The target is a nuclear transport factor 2 family protein from Gammaproteobacteria.

Target sequence: MKSFTCYSLVSTFLFVFMGYSASTFSSQNYPDSDVSTIEEIIDAYYEVISGPQGFKYDAEKDGFLHAPNAIITRFSEAGEFQRHTLSDEQLSLLEPYLEGFYEVEINRVIEEYGDIAHVWSTFEMRKSPDSDAFMRGINSISLYYKEDRWWIASWSTQNETDKEIPEKYLLNNNQ

Starting minibinder: MTADEIKTMEDVEELLGQMDARSLYFFMAYFLDKLEEKEEEQGGEELSEEERRALLLEKLKEYVRMLEERRRQ

Backbone model:
């Protein structure tokens, strides 16, 4: 009787700690919130890349947002076309950040059909959340819905140069 | 271009032009950190233009080697 009673108290103690931890773990680790909507996955991308001086870039989280073998295209400062994998894209993000770097979206246009979508996302690069932009451009983002979540399939990026961003992609569409 | 191929300021200019704006921002932050460190080692004395160019070439080579190593991992 005493050993059975002692076992019951130990099991109750472990159950309370295990139950509390399991319940907290389940509620805190609902992973769909970052990838459940097109808006949320795009917001998550801009959040994962942005941070102050000292920021530790989370390459695994950025990878989680993207499809396997996602393709990034852009143009160099000299105007040369470039095609990169996500891992190539991540190489230039030195951590911890020696200076603040923020990619801030200022306008978005979403077109959705079934399980595919496209986002025309106008962004600014800033040293802090409230500083003037030192660069801006458009990300053309292709997405698909699969396995109960959205995936970023590709980005095509064009920084603004003498090619001005059209006004329709600069408008804040708050109604 | 590999790190061992970067030998002249013309090579430096070419490679910087091949960076996109974000990559250039991160490299410039890296270089300015190293420049400050070097000037502190010299008691706060600013490097000459010739010394800054030599440092830029050296640090761009180190940066490229660092990226190549990260790619292999």

All structures and effects described here come from computation, and none was measured in an experiment.

Q: Binder D33, in helix 2, rests against target L98. With the replacement D33G, would the binder be expected to hold the target more firmly?

A: No, less firmly, so the starting design remains the reference, the design each variant is built from and compared with. Glycine makes no steady target contact, and binder F26 loses touch with target L94. Removing the side chain probably costs both packing and helix stability.

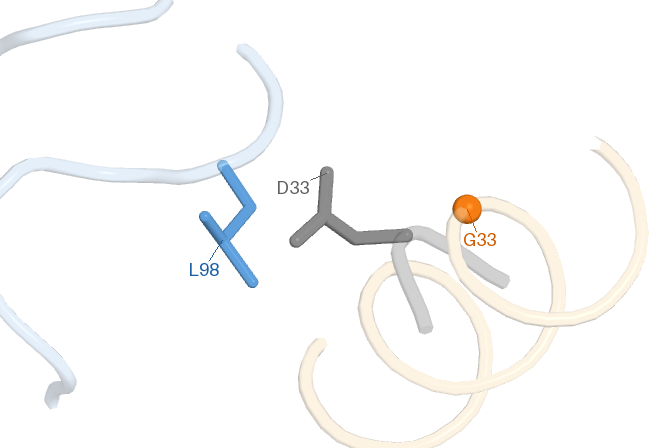
D33G beside target L98, with the old side chain in gray, the new residue in orange and the target in blue. Here and below, any dashes link polar atoms that lie close in one sampled model; some don't hold up in repeat predictions, and the text doesn't count them.

Q: Binder Y25, in helix 2, lies against target E99, F101 and F134 and hydrogen-bonds to the G100 backbone. Binder R70, in helix 3, contacts target L91 and bonds to its backbone. How do Y25V and R70Y together affect the modelled bound state?

A: It is greatly destabilised, and the pair is dropped. No reliable bound arrangement emerges. Valine lacks tyrosine's ring and hydroxyl, and tyrosine cannot copy arginine's flexible reach, but either replacement could be responsible.

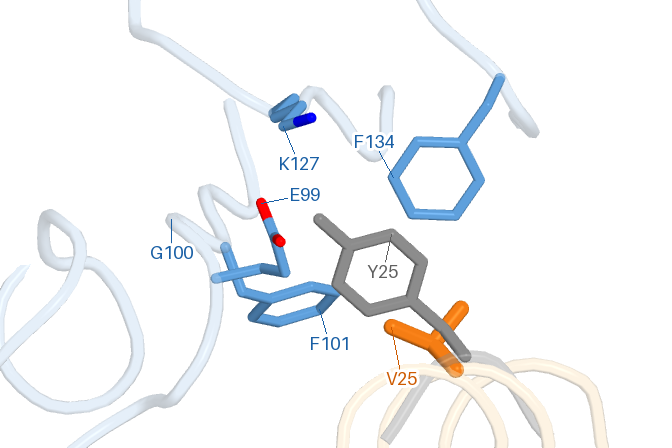
Y25V, with the variant laid onto the earlier pose, near target E99, G100, F101 and F134.

Q: Binder D20, in the loop between helices 1 and 2, forms a salt bridge with target R74. Is D20G good or bad for predicted binding?

A: Good, and this variant becomes the reference. G20 only grazes target R74 and E77, while binder R22 gains a hydrogen bond to target Q90 and binder R70 now meets target L94. Glycine may let the loop settle more comfortably, outweighing the lost salt bridge.

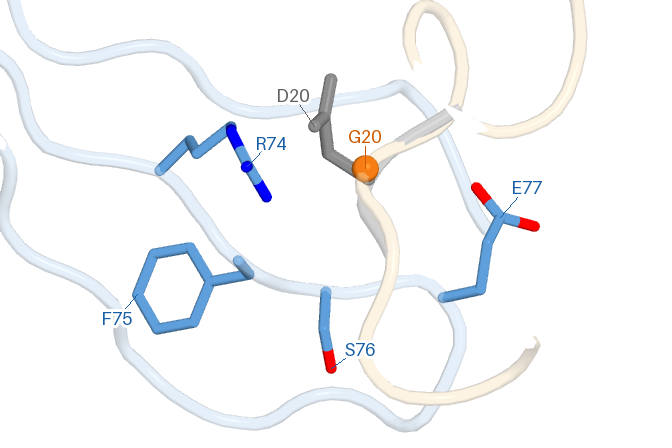
D20G near target R74, F75, S76 and E77.

Q: Binder M66, in helix 3, sits against target L94. Is predicted binding impaired by M66Q?

A: No, it is preserved, and the reference stays. The polar glutamine hardly reaches L94, while binder Y25 picks up target K127. The methionine's hydrophobic contact seems to contribute little.

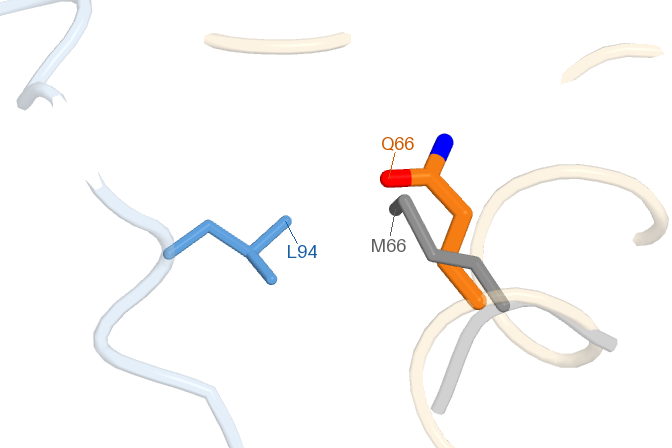
M66Q beside target L94.

Q: Binder R70 now leans on target L94 and still hydrogen-bonds to the L91 backbone. What happens to predicted binding with R70L?

A: It deteriorates sharply, and the variant is set aside. Leucine keeps the L94 contact but has no side-chain donor for the hydrogen bond. Binder R22 also loses its polar links to target E89 and Q90, so in this setting the damage may spread beyond helix 3.

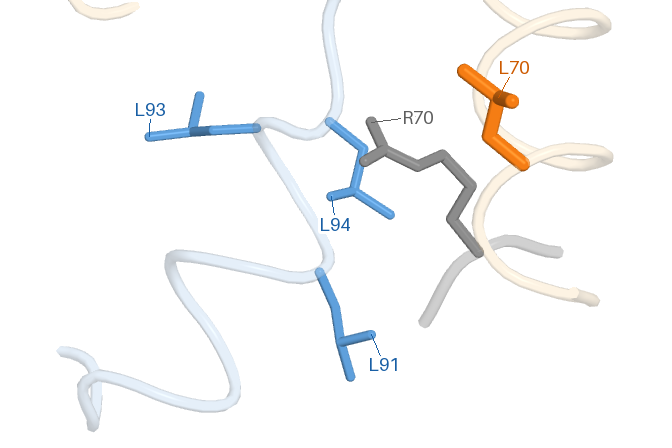
R70L near target L91, L93 and L94.

Q: In helix 2, binder S23 hydrogen-bonds to target S92, and binder A29 touches target E99. S23E with A29Q: keep or toss, going by predicted binding?

A: Either, as it is about unchanged, and the reference stays. The binder shifts, E23 forms a salt bridge with target R74, and Q29 still touches E99. The new charge pair may simply offset the lost serine bond, though the two replacements cannot be judged separately.

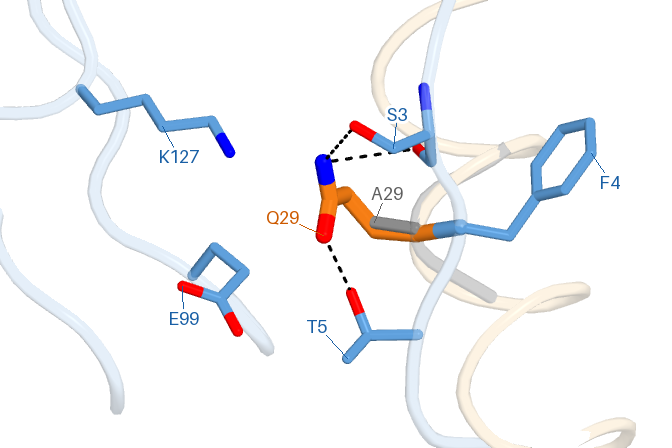
A29Q, with the old binder laid onto the new pose, near target E99 and K127.

Q: Binder L16, in helix 1, only brushes target E77. Would L16Y be expected to give a firmer hold?

A: No, about as firm as before, so it is not adopted. Tyrosine scarcely reaches E77 either, suggesting that the position lies too far out for a larger side chain to help. Binder S23 loses its bond to target S92 with no evident net cost.

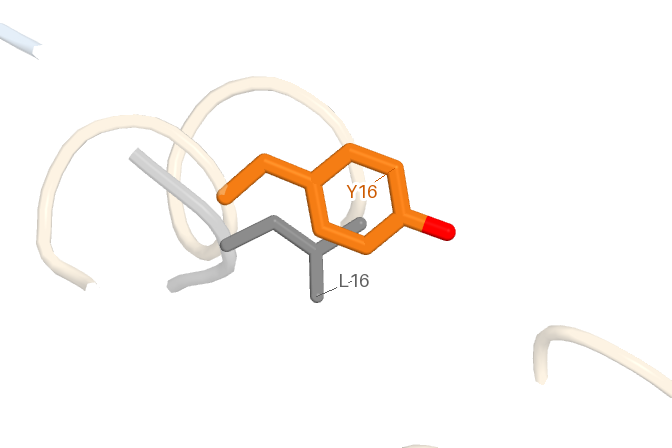
L16Y, with no target residue close enough to be drawn.

Q: Binder G17, in helix 1, hydrogen-bonds through its backbone to target S76, E77 and A78. How would you characterise the impact of G17S on the modelled bound state?

A: It is essentially unaltered, and the reference keeps glycine. Serine makes the same backbone bonds. Since these need no side chain, a small one can apparently be added without disturbing them.

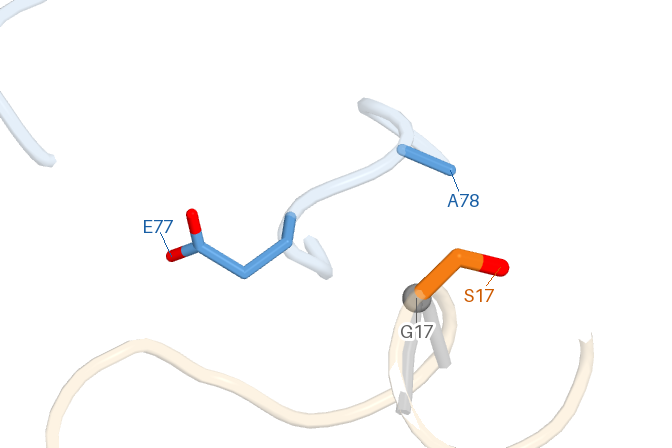
G17S beside target E77 and A78.

Q: Binder A21, early in helix 2, nestles against target M135 and bonds through its backbone to target E77. Good or bad for predicted binding: A21N?

A: Very bad, and alanine stays. Asparagine contacts target M125 and hydrogen-bonds to N159, but both original contacts disappear. A larger, polar side chain probably fits poorly among these methionines and pulls the backbone away from E77.

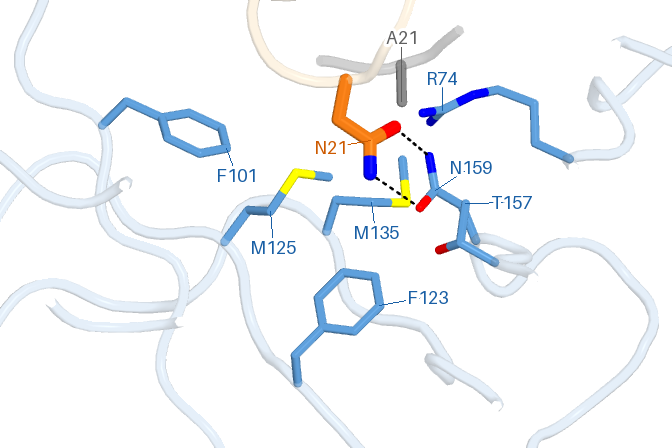
A21N among target F101, M125, M135 and N159.

Q: Binder S23 bonds to target S92, while binder R70 bonds to the target's L91 backbone and touches L94. Is predicted binding impaired by S23A with R70L?

A: Yes, severely, and the pair is discarded. The model finds no dependable placement for the binder. Both side chains lose their ability to hydrogen-bond, but R70L alone already fared very poorly, so the part played by S23A is unclear.

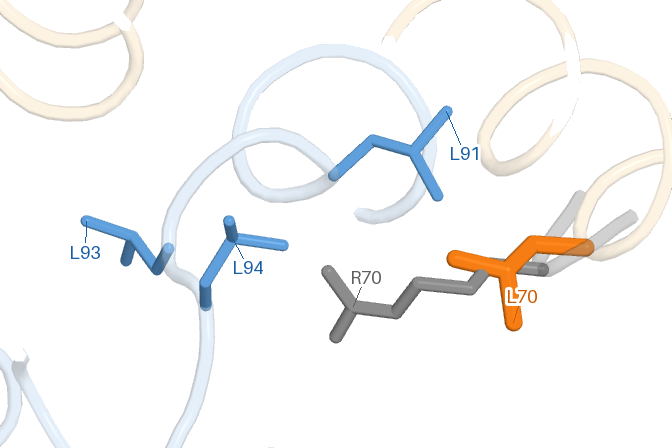
R70L, with the variant laid onto the earlier pose, near target L91, L93 and L94.

Q: In the reference, binder D33 only skims target L98, and binder R70 has its bond to the target's L91 backbone and its contact with L94. What happens to predicted binding when the binder carries D33H and R70L?

A: It improves, and both replacements join D20G in the new reference. H33 hydrogen-bonds to the target's L98 backbone and to E99, while L70 lies against L94. Histidine can donate hydrogen bonds and removes a negative charge near the acidic E99. Since R70L alone did so poorly, H33 likely makes the difference, although it is never tried by itself and may work jointly with the leucine.

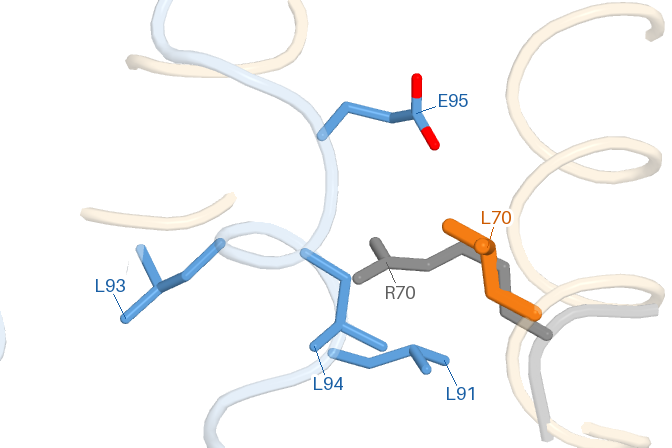
R70L near target L91, L93, L94 and E95.

Q: Binder R22, in helix 2, forms a salt bridge with target E89, hydrogen-bonds to its backbone and to Q90, and stretches along L93, F101 and M125. R22T: keep or toss, going by predicted binding?

A: Toss, because it worsens greatly. Threonine retains only the F101 contact. Arginine seems to do two jobs, covering hydrophobic residues with its long stem and reaching polar partners with its charged tip, and a short, neutral side chain cannot match it.

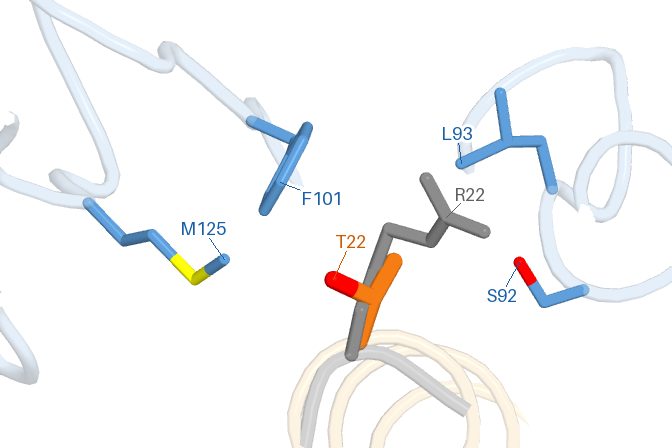
R22T, with the old binder laid onto the new pose, near target S92, L93, F101 and M125.

Q: Binder A29 touches target E99. With A29V, would the binder be expected to hold on more firmly?

A: No, about as firmly, and alanine is retained. Valine contacts target L98 as well as E99. There seems to be room here, as the earlier glutamine also suggested, but little reward for filling it.

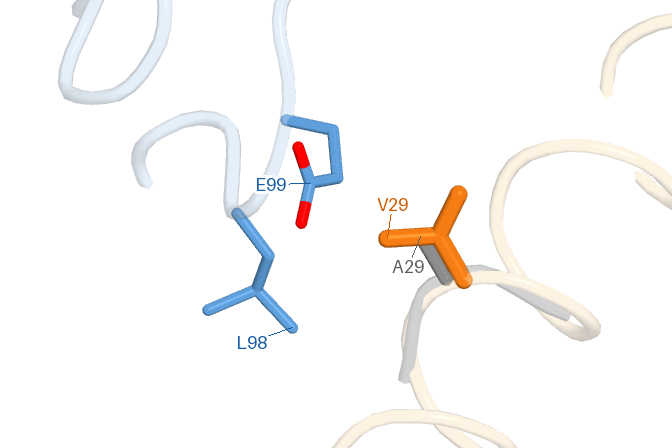
A29V beside target L98 and E99.

Q: Binder R22 engages target E89, Q90, L93, F101 and M125, while binder S23 now makes only faint contact with S92. What do R22T and S23E together do to the modelled bound state?

A: It is strongly destabilised, and neither is kept. The binder shifts, T22 hardly meets the hydrophobic residues, and binder R71 loses its salt bridge to target D88. E23 rests against target S92 without the R74 pairing seen earlier, and apparently cannot make up for the missing arginine.

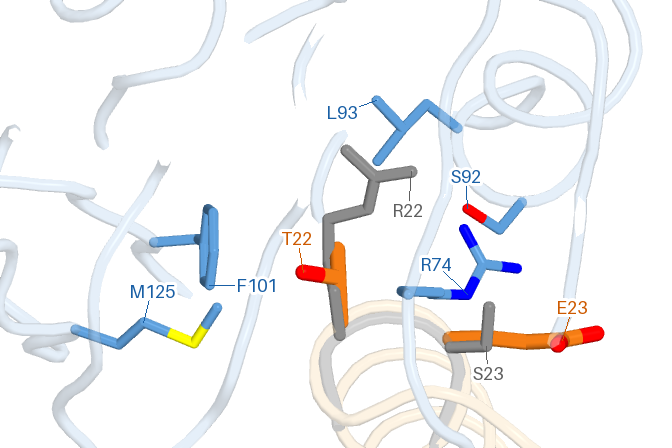
R22T and S23E, with the old binder laid onto the new pose, near target R74, S92, L93, F101 and M125.

Q: Binder F26, in helix 2, fits against target L93, Y97 and F101. Is F26W good or bad for predicted binding?

A: Very bad, so phenylalanine stays. No trustworthy complex is obtained, leaving no contacts to interpret. Tryptophan's larger ring system may be too bulky for this hydrophobic site.

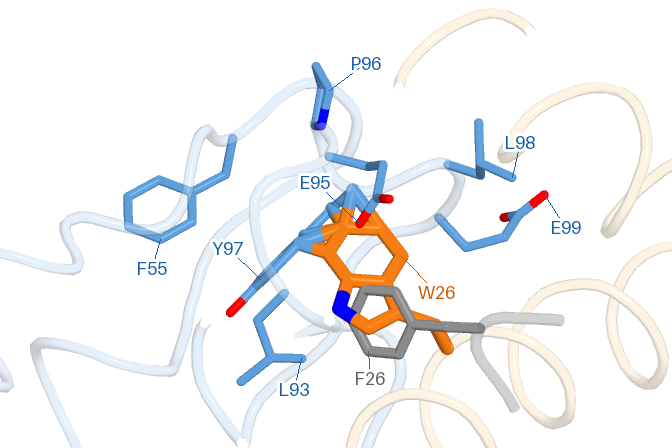
F26W near target L93, Y97, L98 and E99.

Q: Binder F26 still lies among target L93, Y97 and F101. Is predicted binding impaired by F26I?

A: Yes, heavily, and it is not kept. Isoleucine touches only L93, the binder shifts, and binder R22 loses its hydrogen bonds to target E89 and Q90. Taken with the tryptophan result, this suggests that the site needs phenylalanine's size and flat shape as well as its hydrophobicity.

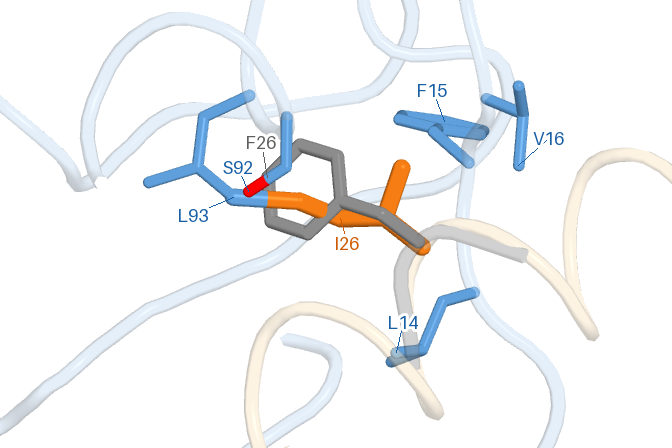
F26I, with the old binder laid onto the new pose, near target S92 and L93.

The best design overall carries D20G, D33H and R70L. It is predicted to bind better than the starting design, and its interface is modelled with confidence.

Final sequence: MTADEIKTMEDVEELLGQMGARSLYFFMAYFLHKLEEKEEEQGGEELSEEERRALLLEKLKEYVRMLEELRRQ

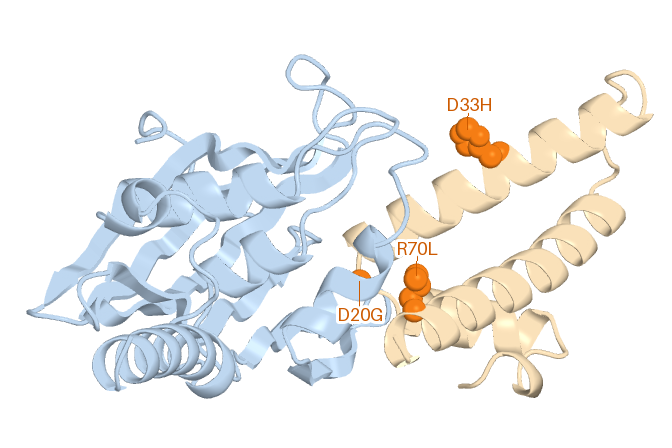
The whole final complex, with the target in pale blue, the binder in pale orange and the side chains that differ from the start as orange spheres.

The predictions favor an interface built around binder helix 2: a small alanine at 21 against target M135, arginine at 22 spanning the hydrophobic patch and E89, and phenylalanine at 26 among target L93, Y97 and F101. Tyrosine at 25, against target F101 and F134, looks worth retaining, though it was only changed in a pair. Binder G17 and M19 add backbone bonds around target E77, while binder L67 and R71 cover target L91, with R71 also pairing with D88.

They also favor glycine at binder position 20 and histidine at 33 together with leucine at 70. Positions 16, 17, 29 and 66 tolerate the replacements tried without a predicted gain. The changes to avoid are a larger polar residue at 21, a short one at 22, tryptophan or isoleucine at 26, glycine at 33, and leucine at 70 without the accompanying histidine.